A binder for this site had to match a largely helical surface on which acidic and basic side chains lay among tyrosines, alanines and leucines. Covering the nonpolar patches risked stripping water from neighbouring polar groups without giving them new partners. The target was a helix-turn-helix domain-containing protein from Nocardia, possibly a single domain of it, and the binder was an antibody Fv. All structures and binding effects were computed rather than measured, and may be mistaken.

Target sequence: MVTQEEFDRQFGEPAAALRQRIEYQRMELAYTFGKSVRAARESRGWSVPGLARRARVSRAEIAAIEAGRSLPAAVTERVAATVGVRAPGVLGDSP

Starting heavy and light chains: VH: QVQLQESGPGLVKPSETLSLTCTVSGGSINSLSYRFTWIRQSPGKGLEWIGHITYFGIASYNPSLKSRLTISIDTSKTQFSLKLSSVTAADTAIYYCVRSVRFDSDQIWGQGTMVTVSS VL: DIQMTQSPSSLSASVGDRVTITCQASQDIQYNLNWYQQKPGKAPKLLIYDAFKLETGVPSRFSGSGSGTDFTFTISSLQPEDIATYFCQHYFFFRSAFGGGTKVEIK

In silico complex, binder last:
């Protein structure tokens, strides 16, 4: 049996609610990535400038990522590869 | 200081619906980062994450319970709720409600409420 | 979905011993793992978050390590008050699950 909430999630959400859920998911992906980057950096004993040098990005870009902001894919992919975490933008791959 | 309190019947008959409410007092529920979570614990299964909801109604459920489970939130009453249908003895447990900043900080746990499923 | 395999299910050790508990996730969860202590009749208490970060007020004999799929919780020198059941919990993305728990007793 499908509850009304399950039905609304799957089949009948209004366009505004769908947009809000997509925005929420995007914000949560960015937050999760930033947290993982910070944890990986700290586990290696690297400073923010140290990670910035290794990833060839600015210190401000590292600070923004670790604060949960979305940055261009090229920047985030380079940082992800440098610290050994998964880059953002993969929805539902690891729910 | 923020406090969470579970409430609901302690005894539920098999095949009926288990319904619990968690009341949040002494604080807000309207942050995008808050998660309102139900967790249960039984002698046979240990700790089991049931699911959570955001204050604007996006829920996530344990796949093993999803077909019987609804979590909802009423922001005007500062409450969130659990409904689990078609209960059996396997649903007998202590039920906890939790508010957290996502999963990893500012965790506030209720005291827990025992629910027994029995004739 | 992501399953957590915790081992051992129980252990017995002497005061002062180093105790090690492991959790394995069925998928890469990066650093999204908590460790809890639970004493009888009480709600679980968070000890470690983000796999290795110690919660405020938790004694330094407790530690966590690992990332990805393999995680370790360590009590460097077991104390009598550490008799409890310990749980790992992943919180990757929009879901969570607990490990089966490890009951720690004093010999």
């Amino acid at each position: 049996m499908v509850t009304q909430e399950e039905f609304d999630r799957q089949f009948g959400e209004p366009a505004a609610a769908l947009r809000q859920r997509i925005e929420y998911q995007r914000m949560e992906l960015a937050y999760t990535f930033g947290k993982s980057v910070r944890a990986a950096r700290e586990s290696r004993g690297w400073s923010v400038p140290g990670l910035a040098r290794r990833a060839r990005v600015s210190r401000a870009e590292i600070a923004a990522i670790e604060a949960g902001r979305s940055l261009p894919a090229a920047v985030t992919e380079r940082v992800a590869a440098t610290v050994g975490v998964r880059a953002p933008g993969v929805l539902g791959d690891s729910p | 200081q923020v406090q969470l309190q579970e409430s609901g019947p302690g005894l539920v008959k098999p095949s009926e619906t288990l319904s619990l409410t968690c009341t949040v007092s002494g604080g807000s529920i309207n942050s995008l980062s808050y998660r309102f979570t139900w967790i249960r614990q039984s002698p046979g299964k240990g700790l089991e994450w049931i699911g959570h909801i955001t204050y604007f109604g996006i829920a996530s459920y344990n796949p093993s319970l999803k077909s019987r489970l609804t979590i909802s939130i009423d922001t005007s009453k500062t409450q969130f709720s659990l409904k689990l249908s078609s209960v059996t003895a396997a649903d007998t447990a202590i039920y906890y409600c939790v508010r957290s900043v996502r999963f990893d900080s500012d965790q506030i746990w209720g005291q827990g409420t025992m629910v027994t499923v029995s004739s | 979905d992501i399953q957590m395999t915790q081992s051992p299910s129980s252990l017995s050790a002497s005061v002062g011993d180093r105790v090690t508990i492991t959790c394995q996730a069925s998928q890469d969860i990066q650093y999204n793992l908590n460790w809890y202590q639970q004493k009888p009749g009480k709600a679980p208490k968070l000890l470690i978050y983000d796999a290795f970060k110690l919660e405020t007020g938790v004694p330094s004999r407790f530690s966590g390590s690992g990332s990805g799929t393999d995680f370790t919780f360590t009590i460097s020198s077991l104390q009598p008050e550490d008799i409890a059941t310990y749980f790992c919990q992943h919180y990757f993305f929009f879901r969570s699950a607990f490990g089966g728990g490890t009951k720690v007793e004093i010999k």

Residues were numbered sequentially along each chain, not by an antibody scheme. Each design was made from the best design so far and compared with it, and mutations were dropped unless described as kept.

## Design 1: heavy 32 and light 30

Heavy Leu32 to Met with light Gln30 to Ser left predicted binding about the same. In CDR-H1, leucine had only grazed target Met27, and methionine found no stable partner. In CDR-L1, serine preserved glutamine's hydrogen bond to target Ser36. The pose shifted, but little was traded at either position.

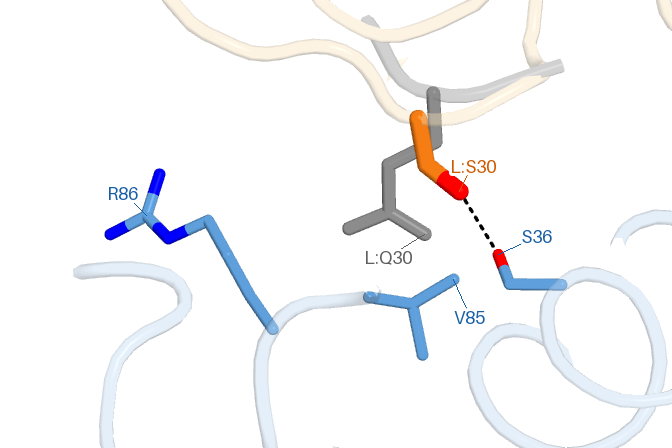
Light Gln30 to Ser near target Ser36, Val85 and Arg86, with the old side chain gray, the new one orange and the target blue. The close-ups each come from a single predicted structure, whose polar contacts are dashed; the text follows the consensus of the predictions, so the two can differ.

## Design 2: heavy 102 and light 93

With heavy Arg102 to Ile and light Phe93 to Leu, the modelled interface improved, and both mutations were kept. In CDR-H3, isoleucine retained arginine's packing on target Tyr31 but gave up its contact and salt bridge with Glu28. In CDR-L3, leucine lay against target Thr32, Leu91 and Gly92, whereas phenylalanine had touched Leu29 and Pro95.

The pose shifted, bringing heavy Phe103 onto target Tyr31 and light Gln30 and Asn32 into new contacts with Ser36, while heavy Asp104 lost its salt bridge to Lys35. Better nonpolar fit may have outweighed the lost charge pairs, though this comparison could not apportion credit.

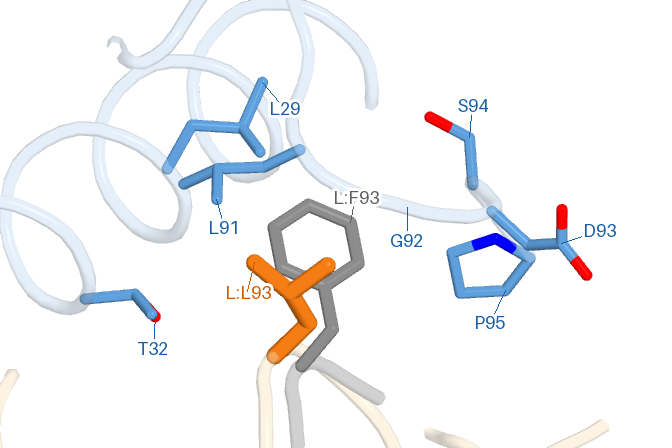
Light Phe93 to Leu beside target Leu29, Thr32, Leu91, Gly92 and Pro95.

## Design 3: light 52 and 53

Light Phe52 to Tyr together with light Lys53 to Tyr made binding far less likely, by the model. In CDR-L2, phenylalanine had rested on target Ala39, Glu42 and Ser43, and lysine had paired with Glu42. No reliable pose emerged, so crowding by the tyrosines and loss of the charge pair remained only possible explanations.

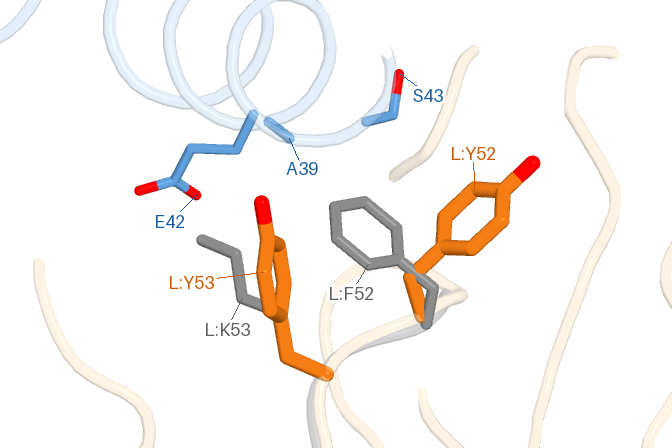
Light Phe52 to Tyr and Lys53 to Tyr, laid onto the earlier pose near target Ala39, Glu42 and Ser43.

## Design 4: heavy 101 and light 53

Heavy Val101 to Asp with light Lys53 to His gave stronger predicted binding, and both were kept. Neither residue at heavy 101, in CDR-H3, held the target. Lysine had paired with target Glu42 but also sat near the positive Arg38. Histidine, usually neutral, hydrogen-bonded to Glu42 and plausibly relieved that repulsion, although its effect was not isolated. Heavy Phe103 gained packing on target Gly68 and light Tyr91 on Lys35, while light Asn32 lost its hydrogen bonds to Lys35 and Ser36.

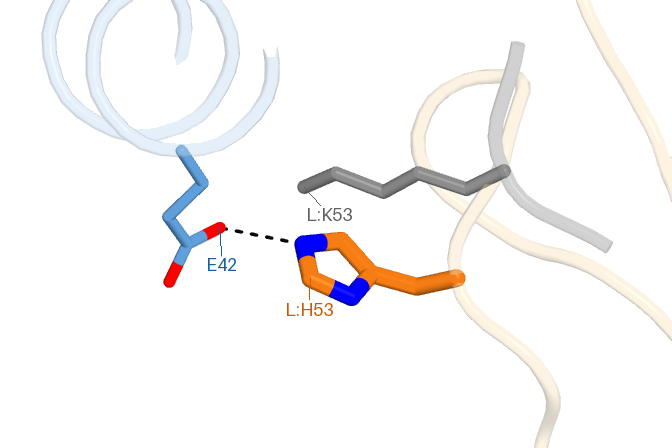
Light Lys53 to His beside target Glu42.

## Design 5: light 31

Light Tyr31 to Arg was far inferior by the score. This CDR-L1 tyrosine had covered target Ala39, Ala40 and Ser43 and hydrogen-bonded to the serine. The variant could not be placed with confidence. A flexible, charged side chain was probably a poor substitute for a ring on this small, uncharged patch.

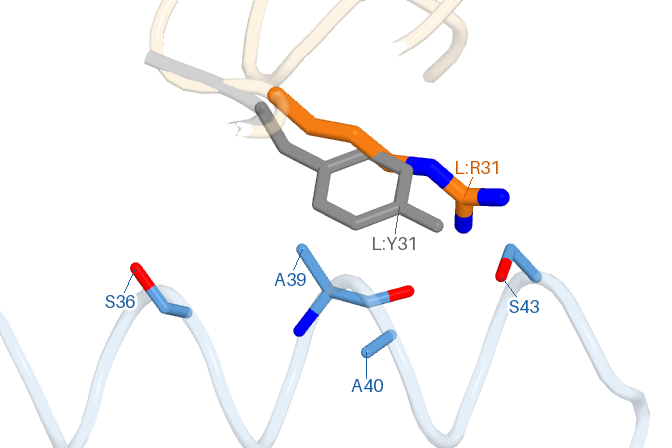
Light Tyr31 to Arg, laid onto the earlier pose near target Ser36, Ala39, Ala40 and Ser43.

## Design 6: heavy 35 and light 31

When heavy Arg35 to Tyr accompanied light Tyr31 to Arg, predicted binding was much weaker. The CDR-H1 arginine had hydrogen-bonded to target Tyr24 and formed a salt bridge with Glu28, which tyrosine could not reproduce. Again the pose was uncertain. Because the light mutation had done similar damage alone, the cost of the heavy one remained unknown.

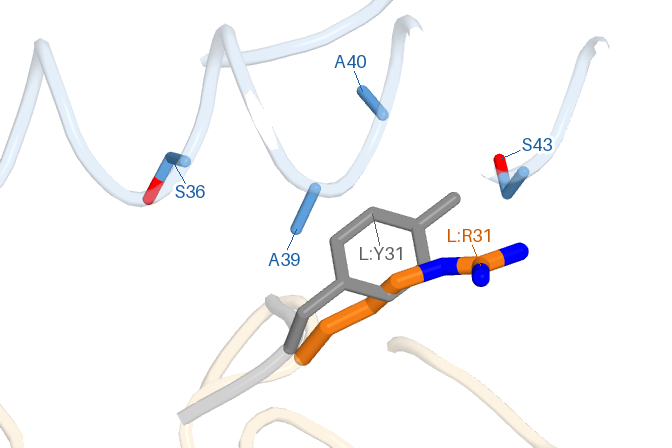
Light Tyr31 to Arg from the double variant, laid onto the earlier pose by target Ala39, Ala40 and Ser43.

## Design 7: heavy 58 and light 30

Heavy Ile58 to Trp with light Gln30 to Val made the modelled interface deteriorate. In CDR-H2, tryptophan added target Gln20 to isoleucine's contacts with Arg21 and Tyr24. Valine packed on target Ser36 and Val85 but could not replace glutamine's hydrogen bonds to Ser36 and the Arg86 backbone. Light Asp28 also lost its backbone hydrogen bond to Arg86. These polar losses may have outweighed the added packing.

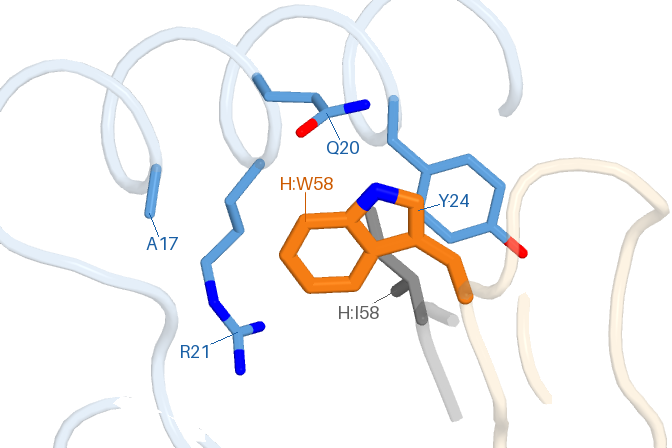
Heavy Ile58 to Trp near target Gln20, Arg21 and Tyr24.

## Design 8: light 93

Returning light Leu93 to Phe weakened predicted binding. The ring touched target Leu29 in place of Thr32 and Leu91, and neighbouring light Phe92 also lost Leu91. This single reversal supported a contribution from leucine in Design 2, probably because its branched shape fitted better between the target's helices.

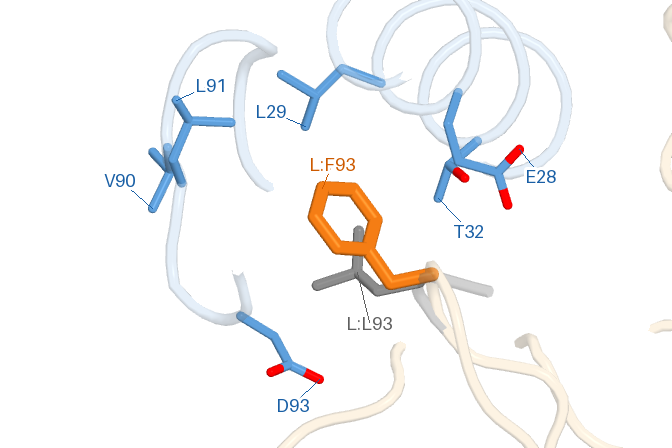
Light Leu93 to Phe near target Leu29, Thr32 and Leu91.

## Design 9: light 91

Light Tyr91 to Phe was less likely to bind, by the model. The CDR-L3 tyrosine had packed on target Lys35, whereas phenylalanine made no lasting contact, and heavy Phe103 also left that lysine. Light Asn32 regained hydrogen bonds to target Lys35 and Ser36 without making up the loss. The missing hydroxyl may have helped organise the groups around the lysine.

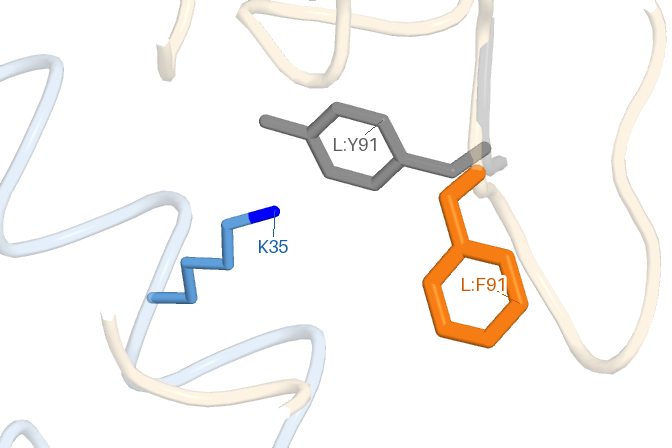
Light Tyr91 to Phe beside target Lys35.

## Design 10: heavy 55

After heavy Tyr55 to Arg, the modelled interface deteriorated. Neither side chain at this CDR-H2 position engaged the target consistently. Elsewhere, heavy Phe103 lost packing on target Lys35 and light Gln30 gained it on Ser36. The contacts offered no clear explanation.

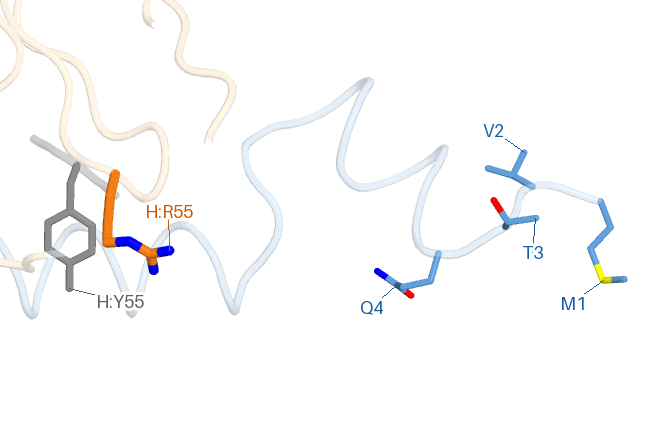
Heavy Tyr55 to Arg with target Met1, Val2, Thr3 and Gln4.

## Design 11: heavy 28 and light 31

The combination of heavy Ser28 to Thr and light Tyr31 to Trp was inferior by the score. Heavy 28, in CDR-H1, stayed off the target. Tryptophan still covered target Ala39 and Ala40 and reached Val85, but lost the packing and hydrogen bond at Ser43. Contacts from heavy Phe103 to target Lys35 and light Asp28 to Arg86 also lapsed. The larger ring seemed an incomplete replacement, though it was not tested alone.

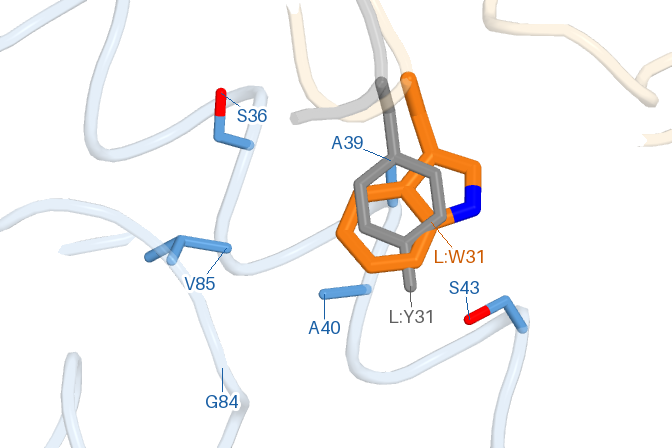
Light Tyr31 to Trp near target Ala39, Ala40, Ser43 and Val85.

## Design 12: light 31

Light Tyr31 to Leu produced much weaker predicted binding. Leucine touched target Ala39 and Ala40 but not Ser43, and both heavy Phe103 and light Tyr91 lost their packing on Lys35. Together with the arginine and tryptophan variants, this suggested that the position needed both an aromatic face and a hydroxyl reaching the serine.

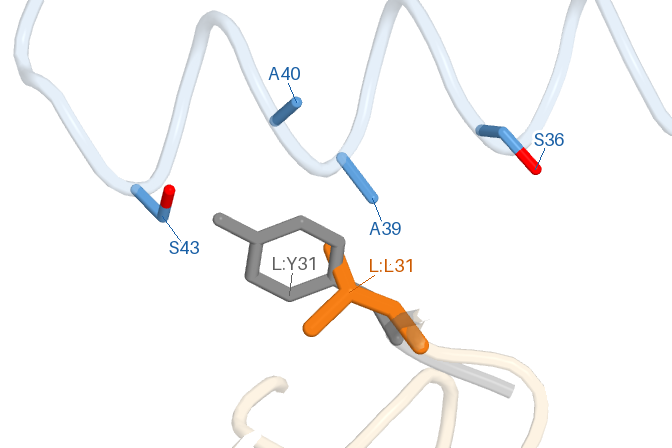
Light Tyr31 to Leu near target Ala39, Ala40 and Ser43.

## Design 13: heavy 32 and light 94

Heavy Leu32 to Phe with light Phe94 to Ile lowered the modelled likelihood of binding. The new heavy ring added target Tyr31 to the existing Met27 contact, and the CDR-L3 isoleucine still packed on Glu28. However, heavy Ile58 lost target Arg21 and light Phe92 lost Leu91, while light Gln30 and Asn32 gained contacts with Ser36. The direct contacts did not account for the decline.

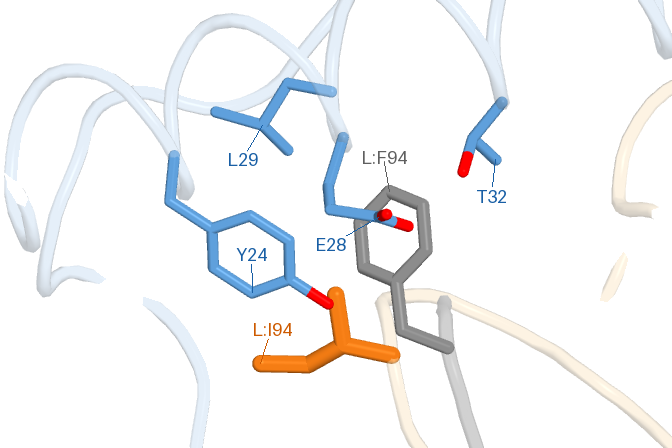
Light Phe94 to Ile near target Tyr24, Glu28, Leu29 and Thr32.

## Design 14: heavy 56 and 57

Predicted binding was weaker with heavy Phe56 to Leu and heavy Gly57 to Val. The CDR-H2 phenylalanine had packed on target Tyr24, but neither new residue held the target, and heavy Ile58 and Phe103 lost Arg21 and Gly68, respectively. Removing the aromatic contact or restricting the backbone at the glycine could each have been responsible.

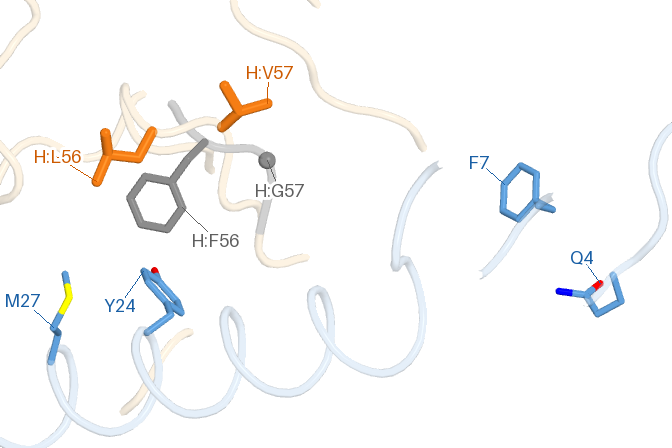
Heavy Phe56 to Leu and Gly57 to Val near target Tyr24 and Met27.

## Design 15: light 50

Light Asp50 to Pro caused the modelled interface to deteriorate sharply. The CDR-L2 aspartate had formed a salt bridge with target Lys35, against which proline merely packed. Light Tyr91 lost its contact with that lysine, and light Tyr31 its packing on target Ser43. The lysine probably needed a countercharge, and proline may also have distorted the loop.

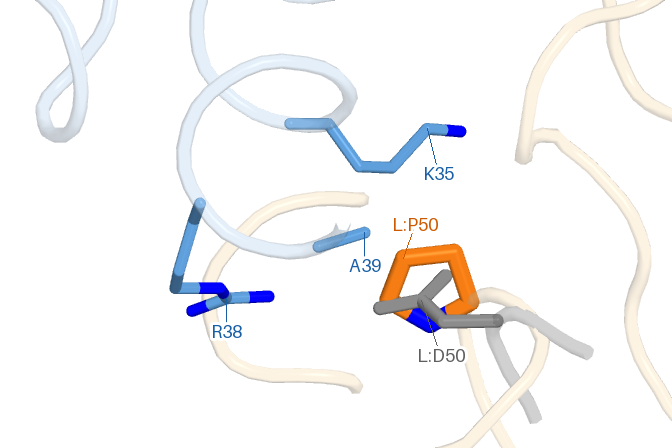
Light Asp50 to Pro near target Lys35, Arg38 and Ala39.

## Design 16: light 32

Light Asn32 to Leu gave much stronger predicted binding and was kept. The CDR-L1 asparagine had made only marginal contact with target Lys35 and Ser36, whereas leucine packed on Thr32 and Lys35. Heavy Phe103 gained a backbone hydrogen bond to Lys35, and heavy Ser33 and Phe56 gained packing on target Tyr31 and Gln20, respectively. Leucine probably suited the threonine methyl and the lysine's hydrocarbon stem better than a poorly engaged amide did.

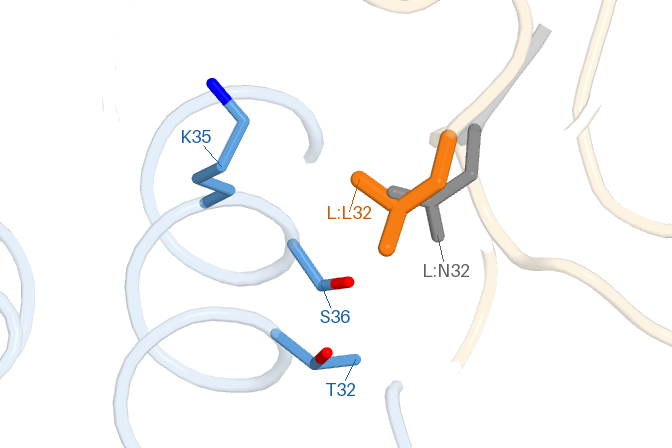
Light Asn32 to Leu near target Thr32, Lys35 and Ser36.

## Design 17: heavy 35 and light 93

Heavy Arg35 to Gly with light Leu93 to Arg was far less likely to bind, by the model. The heavy arginine had packed on target Tyr24 and paired with Glu28, and the light leucine had nestled among Glu28, Leu29, Thr32 and Leu91. No dependable pose was found. Removing a salt bridge and putting charge into a largely nonpolar niche were both plausible causes.

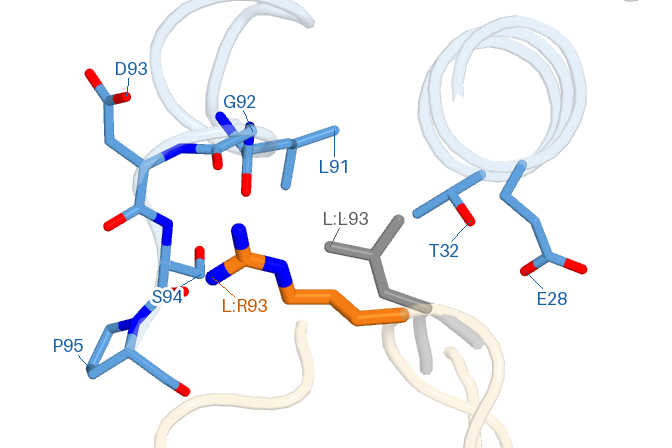
Light Leu93 to Arg, laid onto the earlier pose near target Glu28, Thr32 and Leu91.

## Final design and target preferences

Design 16 was the best overall, with a confidently modelled interface and much stronger predicted binding than the start. It carried heavy Val101 to Asp and Arg102 to Ile, and light Asn32 to Leu, Lys53 to His and Phe93 to Leu.

Final heavy and light chains: VH: QVQLQESGPGLVKPSETLSLTCTVSGGSINSLSYRFTWIRQSPGKGLEWIGHITYFGIASYNPSLKSRLTISIDTSKTQFSLKLSSVTAADTAIYYCVRSDIFDSDQIWGQGTMVTVSS VL: DIQMTQSPSSLSASVGDRVTITCQASQDIQYLLNWYQQKPGKAPKLLIYDAFHLETGVPSRFSGSGSGTDFTFTISSLQPEDIATYFCQHYFLFRSAFGGGTKVEIK

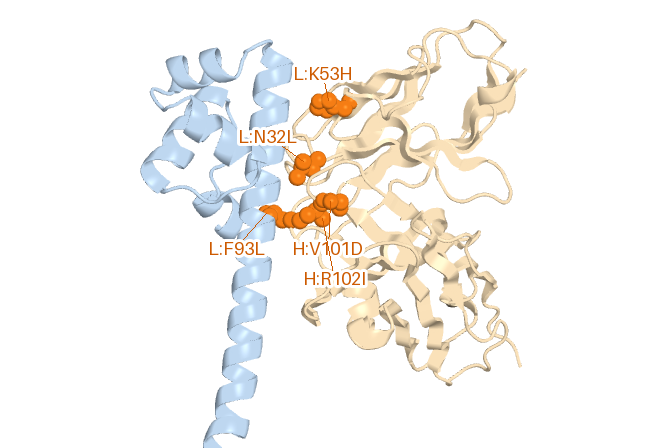
The final complex, with the target pale blue, the binder pale orange and side chains differing from the start as orange spheres.

The predictions favored leucines at light 32 and 93, packed around target Thr32. Target Lys35 was best served by light Leu32 alongside it, a countercharge from light Asp50 and packing and hydrogen bonding from light Tyr91. Light Tyr31 supplied a ring for target Ala39 and Ala40 and a hydroxyl for Ser43. Single mutations supported each of these choices.

Evidence from paired mutations was less certain. It favored heavy Phe56 on target Tyr24, heavy Arg35 opposite Glu28, nonpolar heavy Ile102 on Tyr31, a hydrogen-bonding residue at light 30 for Ser36, and light His53 beside Glu42.

The model disfavored arginine or leucine at light 31, phenylalanine at light 91 or 93, and proline at light 50. Extra contacts from larger rings did not rescue designs that lost interactions elsewhere. Overall, the predictions favored compact nonpolar packing that left the polar partners of target Lys35 and Ser43 in place.